# Editing a nanobody against a DUF3828 domain-containing protein

The target was a DUF3828 domain-containing protein from Alphaproteobacteria, possibly one domain of it: MAPTETPKAYIERVFASYHSPSFNSLDHPGRYFAPKLVAAIAEDARLAGGEVGYLDGDPVCQCQDPAGLHAIVRQVTQQGRDAAKVRVSIAFTGEKPRTATFTLVRTKGGWRIADVSSSGEPSLLTALQTSNRKRAGKK

The starting nanobody, numbered sequentially along its chain, was: QVQLQESGGGLVQAGGSLRLSCAASGSPLSRYSTGWYRQAPGKQRELVAVIRNGGTNYADSVKGRFTISRDNAKNTVYLQMDSLRPEDTAVYYCNAARSLFSGRRYWGQGTQVTVSS

The two are predicted to dock like this:
Amino acid sequence: MAPTETPKAYIERVFASYHSPSFNSLDHPGRYFAPKLVAAIAEDARLAGGEVGYLDGDPVCQCQDPAGLHAIVRQVTQQGRDAAKVRVSIAFTGEKPRTATFTLVRTKGGWRIADVSSSGEPSLLTALQTSNRKRAGKK
Amino acid sequence: QVQLQESGGGLVQAGGSLRLSCAASGSPLSRYSTGWYRQAPGKQRELVAVIRNGGTNYADSVKGRFTISRDNAKNTVYLQMDSLRPEDTAVYYCNAARSLFSGRRYWGQGTQVTVSS
Repeated sequence: MAPTETPKAYIERVFASYHSPSFNSLDHPGRYFAPKLVAAIAEDARLAGGEVGYLDGDPVCQCQDPAGLHAIVRQVTQQGRDAAKVRVSIAFTGEKPRTATFTLVRTKGGWRIADVSSSGEPSLLTALQTSNRKRAGKK
Repeated sequence: QVQLQESGGGLVQAGGSLRLSCAASGSPLSRYSTGWYRQAPGKQRELVAVIRNGGTNYADSVKGRFTISRDNAKNTVYLQMDSLRPEDTAVYYCNAARSLFSGRRYWGQGTQVTVSS
């Protein structure tokens, strides 16, 4: 039986990708995000039409430039075998840390981020869907 | 952490131009999304323009009249305001965050722009 990646290990691996200076989770969103969030991200970009959309940065690091990023998993709450929440402390050198919670679902391809919450943004998925509806209605 | 100071406000006649500056210290602005916001008396603060690596966006009310730009060597973001109207009268604030949608925000103290008819 092949080893199964834990929610903690998955989140740590995703954050470790920022050691590469060119890494951005939005370059291949299907690798990191669950289908509903992938669709919402794609629609935000389409509606932006080459301008800055609702997402002005990478929603994992919550940044556009990950230089100085430090991320520490603080808590894992597993909700059965196929769902988890991972609370992460995110900081940049010289700045106070803040907390983000990643809602994970297990897919055939492994864990995927289904939602992100943080102070002032309780659901990225909901915020994107709301923004997309409002912006599409202006056509 | 980054500290922001706006300048360039003043009194100008309708149809005139002003250029606002947002000078940053403590960190390179190239690491941040920077926005210009304005607040008129009795109104809520509103987004005017945003700039980040890879793009800009503008409020509909200022498109074609205002231009946001960044000079990384001077660590400064500018708002060029042309064809000014009395309704552009407001205190203009610059704001920076690693991500404006959920990041920690840093604000300047504001600069007054008054457009007379």

Nothing here was measured; all structures and binding effects are computational predictions.

## 1. Arginine 52 to threonine

The binder's Arg52, in CDR2, lay against target Val52 and Asp56 and hydrogen-bonded to the Asp56 backbone. With threonine, predicted affinity improved, and this variant became the incumbent. Thr52 kept only the Val52 contact. Lost contacts hardly explain a gain, but a compact side chain may have fitted more easily.

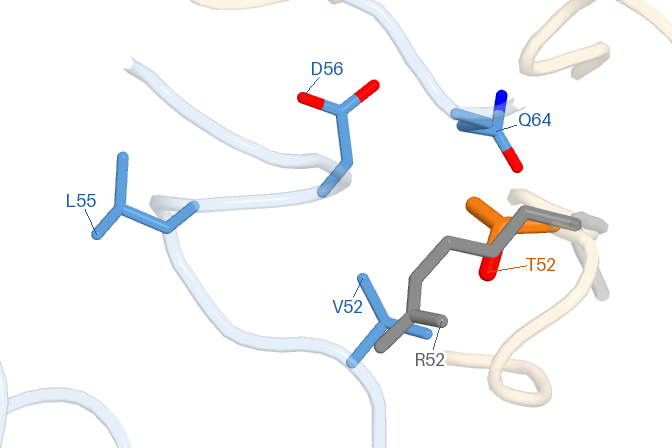
Arginine 52 to threonine beside target Val52, Leu55, Asp56 and Gln64, with the old side chain gray, the new one orange and target residues blue. Each close-up shows one of several predicted models, with close polar atoms joined by dashes; the text follows the consensus of the predictions, so the two can differ.

## 2. Leucine 100 to tyrosine

Leu100, in CDR3, rested on target Asp56 and bonded to it through its own backbone. The model suggested that tyrosine left affinity lower than before. Tyr100 kept the backbone bond but leaned on target Tyr54 instead, while binder Ser33 lost its hydrogen bond to target Gln64. The ring probably displaced its neighbors.

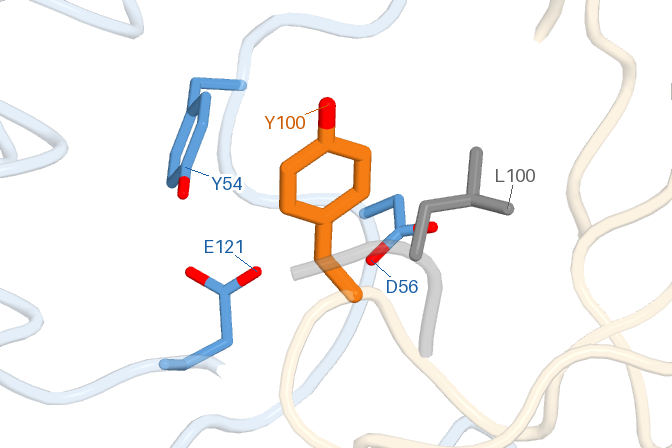
Leucine 100 to tyrosine, with target Tyr54, Asp56 and Glu121.

## 3. Serine 33 to glutamine

Ser33, in CDR1, hydrogen-bonded to target Asp56 and Gln64. Predicted binding went down sharply with glutamine, and no reliable docking arrangement emerged. Glutamine can also form hydrogen bonds, so its extra length was the likelier problem.

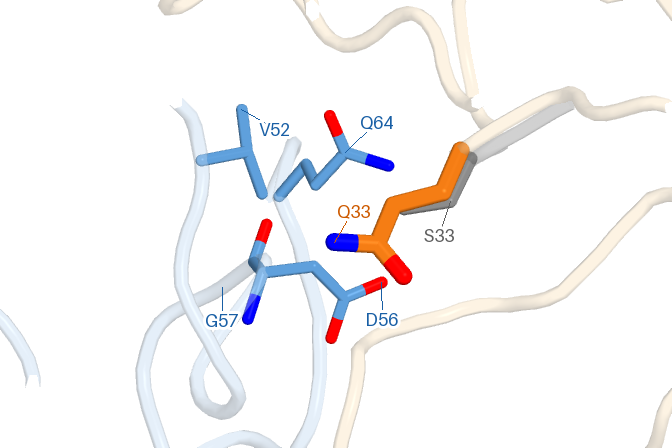
Serine 33 to glutamine, with target Val52, Asp56, Gly57 and Gln64.

## 4. Asparagine 53 to leucine

Asn53, in CDR2, used its backbone to hydrogen-bond to target Gln64. Where leucine took its place, modelled affinity slipped. Leu53 kept that bond and added contact with Gln64, so the contacts offered no clear explanation. A nonpolar side chain may have been a poor match for these polar surroundings.

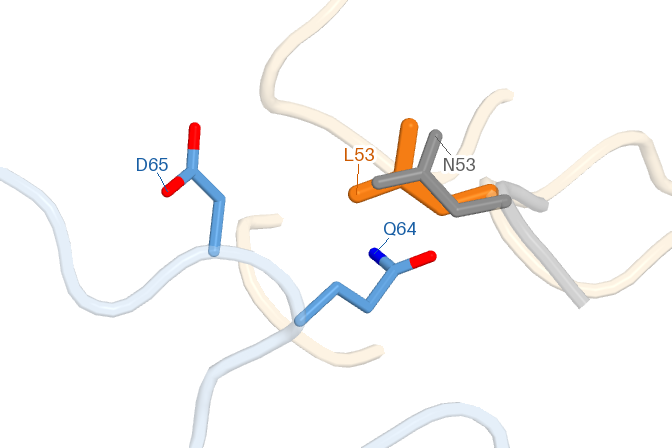
Asparagine 53 to leucine, with target Gln64 and Asp65.

## 5. Glycine 54 to arginine

Gly54, in CDR2, only grazed target Val52. The arginine variant was predicted to bind more tightly and became the incumbent. Arg54 lightly brushed target Leu26, Val52, Leu55, Asp56 and Gly57, while binder Thr52 settled against target Asp56 and binder Asn53 against target Gln64. A long, positive side chain plausibly suited this acidic neighborhood.

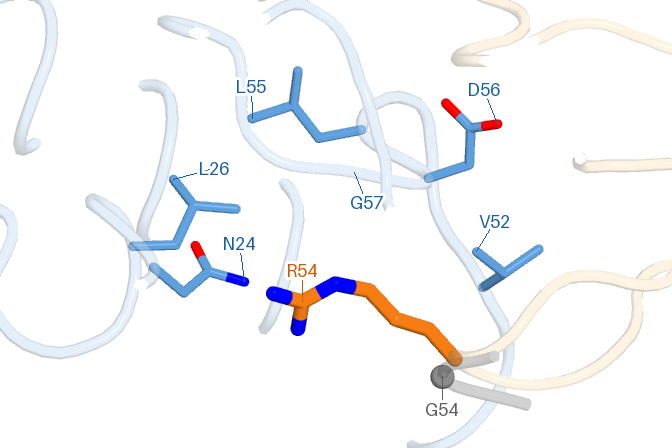
Glycine 54 to arginine, with target Asn24, Leu26, Val52, Leu55, Asp56 and Gly57.

## 6. Leucine 100 to arginine

Leu100 still held target Asp56 through side-chain contact and a backbone bond. The model returned impaired binding for arginine. Arg100 kept both interactions and reached target Tyr54, but formed no salt bridge. Binder Arg31, Ser33 and Thr52 lost contacts with target Asp65, Gln64 and Asp56, respectively. As with tyrosine, extra bulk seemed to unsettle the other loops.

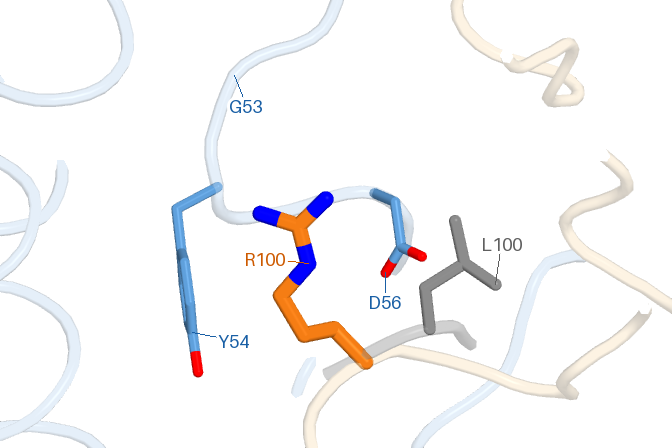
Leucine 100 to arginine, with target Gly53, Tyr54 and Asp56.

## 7. Glycine 103 to glutamate

Gly103, in CDR3, made only glancing contact with the target's Arg98. Predicted affinity was compromised by glutamate. Glu103 lay against target Ser119, binder Ser102 switched its hydrogen bond from target Gln62 to target Arg98, and binder Arg104 came close to that same arginine. Repulsion between these positive charges may have contributed.

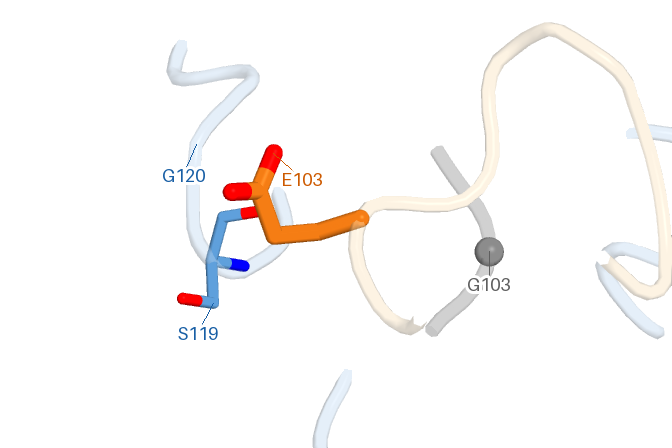
Glycine 103 to glutamate, with target Ser119 and Gly120.

## 8. Serine 33 to histidine

The incumbent's Ser33 still bridged target Asp56 and Gln64 with hydrogen bonds. The model suggested that histidine left affinity far lower than before, and it could not place the binder with confidence. Together with glutamine, this pointed to a space too tight for larger side chains.

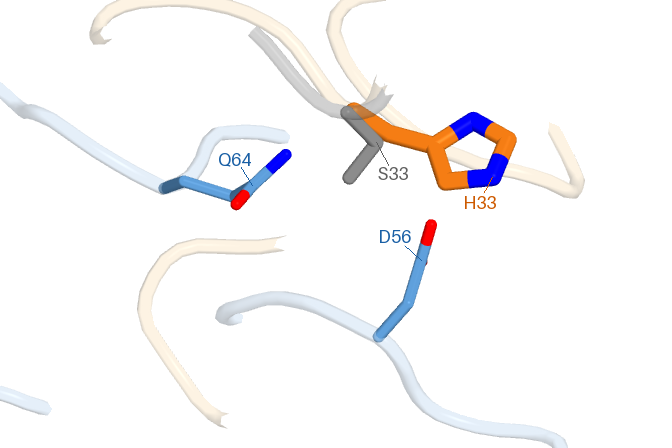
Serine 33 to histidine, with target Asp56 and Gln64.

## 9. Serine 33 to alanine, asparagine 53 to serine and glycine 103 to glutamate

Ser33 bonded to target Asp56 and Gln64, Asn53 bonded to and rested on target Gln64, and Gly103 skimmed target Arg98. With the three edits together, predicted binding went up, and all were carried into the new incumbent.

The binder shifted on the target. Ser53 retained the Gln64 interactions and added hydrogen bonds to the backbones of target Asp56 and Gln64. Ala33 made only faint contact, and Glu103 none that persisted. Binder Ser30 now bonded to target Asp65, and binder Arg31 to the target's Thr93 backbone, while bonds from binder Tyr32 to target Glu95 and binder Thr56 to target Val52 disappeared. Smaller side chains may have allowed closer seating, but no single edit could be credited, and Glu103 alone had been unfavorable.

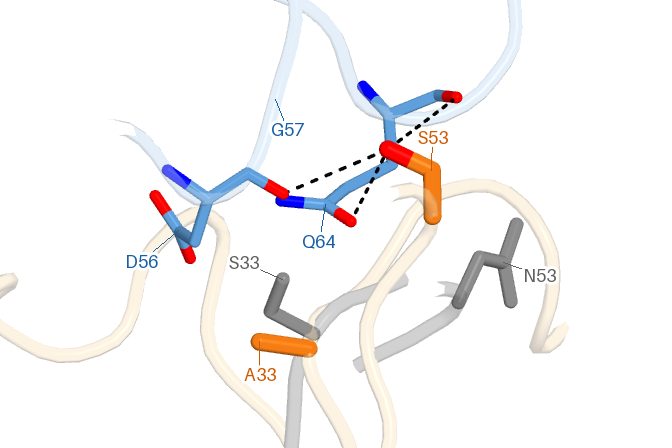
Asparagine 53 to serine and serine 33 to alanine, with target Asp56, Gly57 and Gln64.

## 10. Serine 30 to asparagine, threonine 52 to serine and tyrosine 58 to tryptophan

Ser30, in CDR1, bonded to target Asp65, Thr52 lay on target Asp56 and bonded to its backbone, and Tyr58, in CDR2, scarcely reached target Glu51. Where these edits were made, computed affinity fell steeply. Asn30 lost the Asp65 bond, whereas Ser52 and Trp58 behaved like their predecessors. Binder Arg31, Asn57 and Leu100 also lost packing against target Glu95, Val52 and Asp56, respectively. The missing bond was a plausible cause, though the edits were not tested separately.

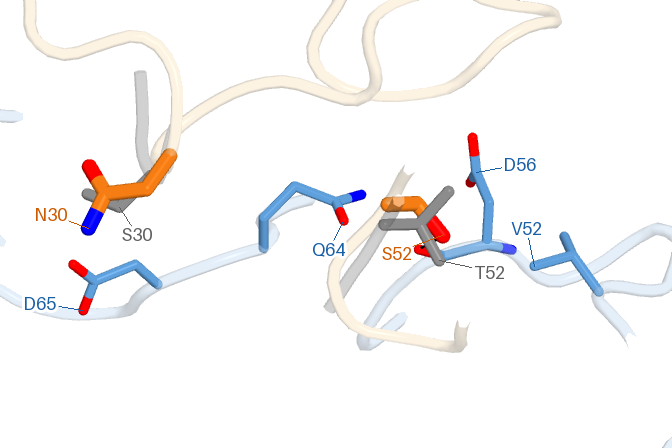
Threonine 52 to serine and serine 30 to asparagine, with target Val52, Asp56, Gln64 and Asp65.

## 11. Serine 53 to tryptophan

Ser53 linked target Asp56 and Gln64 through hydrogen bonds. The tryptophan variant was predicted to be a much looser binder than the incumbent. Trp53 spread across target Asn24, Leu26, Gly57, Asp58 and Gln64, but of the bonds, only the one from its own backbone survived. Binder Thr52 also lost its bond to target Asp56. Broader contact apparently could not replace well-placed hydrogen bonds.

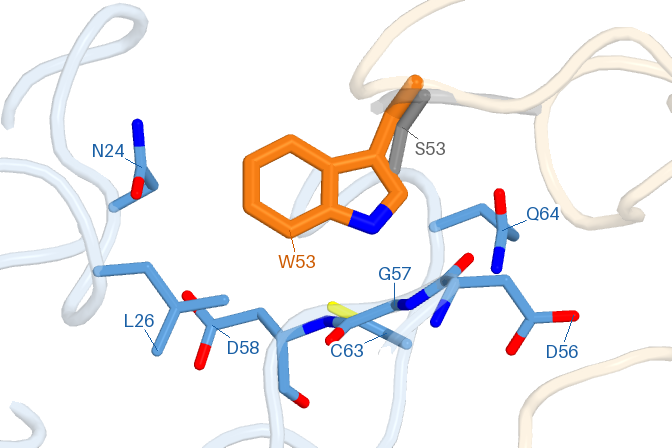
Serine 53 to tryptophan, with target Asn24, Leu26, Asp56, Gly57, Asp58, Cys63 and Gln64.

## 12. Tyrosine 32 to asparagine, arginine 54 to leucine and glycine 55 to glutamate

By now Arg54 lay on target Leu26, Asp56 and Gly57 and formed a salt bridge with target Asp27. Tyr32, in CDR1, brushed target Gln64 and Glu95, and Gly55, in CDR2, brushed target Val52. The model returned severely impaired binding, with no trustworthy placement. Removing a positive charge and adding a negative one near an acidic surface may have been responsible, but the individual effects remained unresolved.

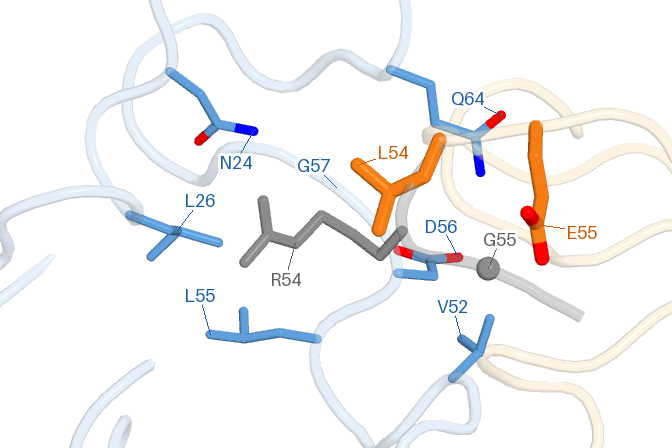
Arginine 54 to leucine and glycine 55 to glutamate, with target Asn24, Leu26, Val52, Leu55, Asp56, Gly57 and Gln64.

## 13. Phenylalanine 101 to alanine

Phe101, in CDR3, rested against target Tyr54. Predicted affinity was essentially unaltered with alanine, and the incumbent was kept. Ala101 had no lasting contact with the target, so the aromatic packing seemed to contribute little in this arrangement.

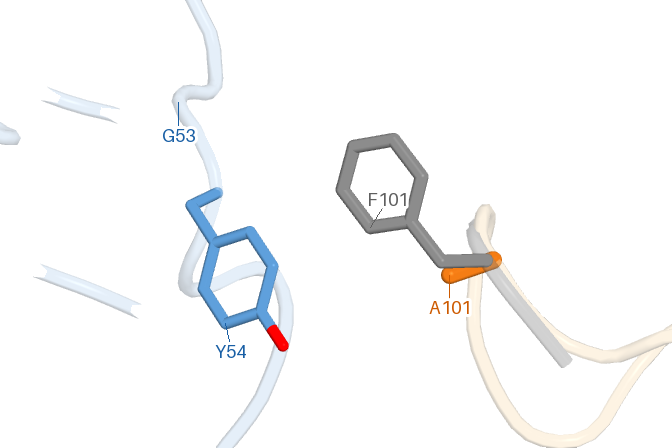
Phenylalanine 101 to alanine, with target Gly53 and Tyr54.

## 14. Serine 99 to tyrosine

Ser99, in CDR3, sat at the edge of contact with target Asp56 and Gln64. The model suggested that tyrosine lowered affinity. Tyr99 reached target Gly57, Pro59 and Gln62, but binder Ser53 lost its bond to the target's Asp56 backbone, and binder Ser30 and Arg31 lost packing. Despite gains elsewhere, the ring probably disturbed more useful interactions than it created.

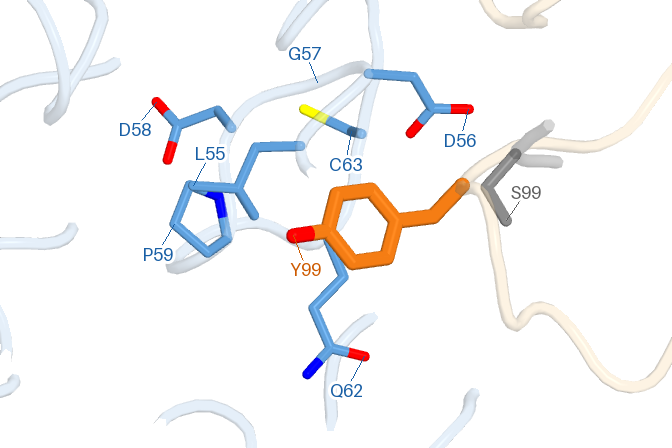
Serine 99 to tyrosine, with target Leu55, Asp56, Gly57, Asp58, Pro59, Gln62 and Cys63.

## 15. Threonine 52 to arginine

Thr52 lay against target Asp56 and bonded to its backbone. When the original arginine was restored, predicted binding dropped heavily, and no dependable complex was found. This agreed with the first variant and suggested that the shifted interface had even less room for a long side chain here.

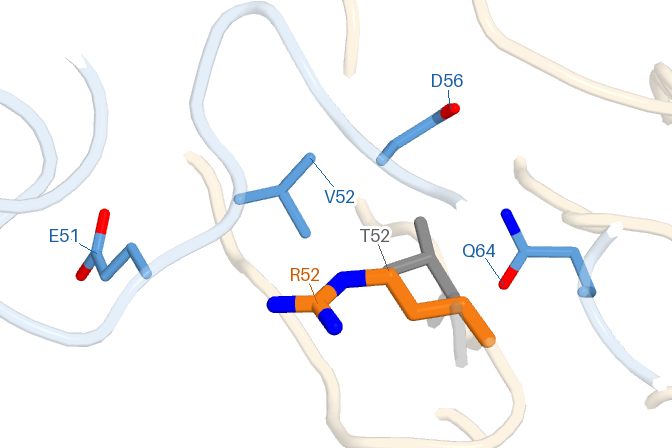
Threonine 52 to arginine, with target Glu51, Val52, Asp56 and Gln64.

## 16. Arginine 54 to glycine

Arg54 paired with target Asp27 and covered target Leu26, Asp56 and Gly57. Where glycine was restored, modelled affinity fell a long way. Gly54 merely skimmed target Val52 and Asp56, and binder Ser30 and Asn57 lost packing against target Asp65 and Val52. This lone reversal supported Arg54 as an anchor, probably through both charge and reach.

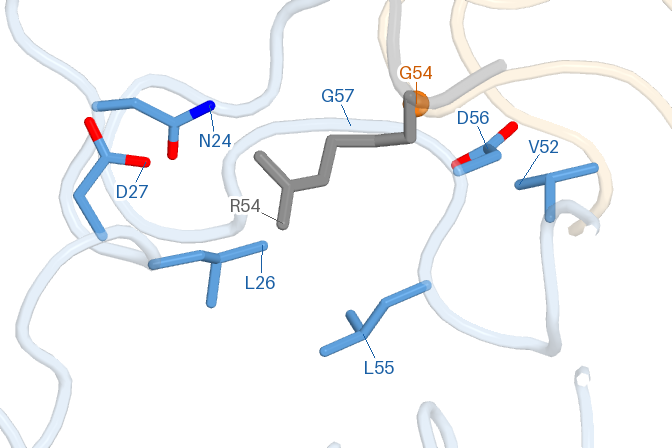
Arginine 54 to glycine, with target Asn24, Leu26, Asp27, Val52, Leu55, Asp56 and Gly57.

## The final design and what the target wants

The best design was variant 9: QVQLQESGGGLVQAGGSLRLSCAASGSPLSRYATGWYRQAPGKQRELVAVITSRGTNYADSVKGRFTISRDNAKNTVYLQMDSLRPEDTAVYYCNAARSLFSERRYWGQGTQVTVSS

It carried serine 33 to alanine, arginine 52 to threonine, asparagine 53 to serine, glycine 54 to arginine and glycine 103 to glutamate. Its interface was modelled with confidence, and its predicted binding was far better than that of the starting nanobody.

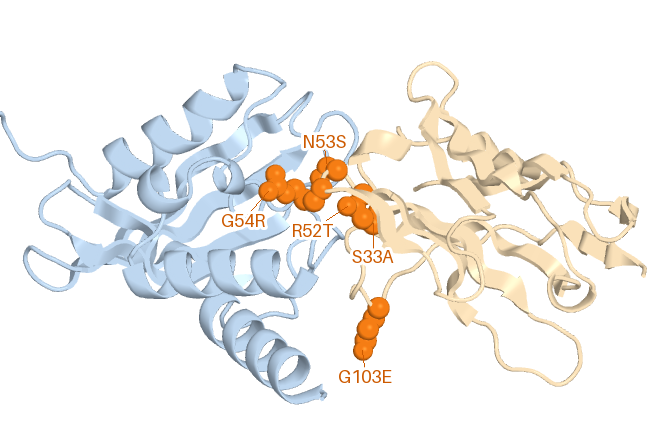
The whole final complex, with the target pale blue, the binder pale orange and side chains that differ from the start as orange spheres.

The predictions favored an interface centered on target Asp56 and Gln64, met by compact, polar residues at binder positions 52 and 53 and by backbone bonds from binder Arg98 and Leu100. Acidic target residues around this center took complementary partners: Asp27 paired with binder Arg54, Glu95 with binder Arg31 and Arg98, Glu51 with framework Lys63, and Asp65 with the small, polar Ser30. Binder Asn57 held target Glu51 and Val52. Of these outer contacts, only Arg54 was tested by itself.

The predictions also favored small residues at binder positions 33 and 99 and leucine over tyrosine or arginine at 100, while the ring at 101 appeared dispensable. They argued against losing Arg54, placing a long side chain at 52 or a hydrophobic one at 53, and adding bulk that gained surface contact at the expense of the central hydrogen bonds.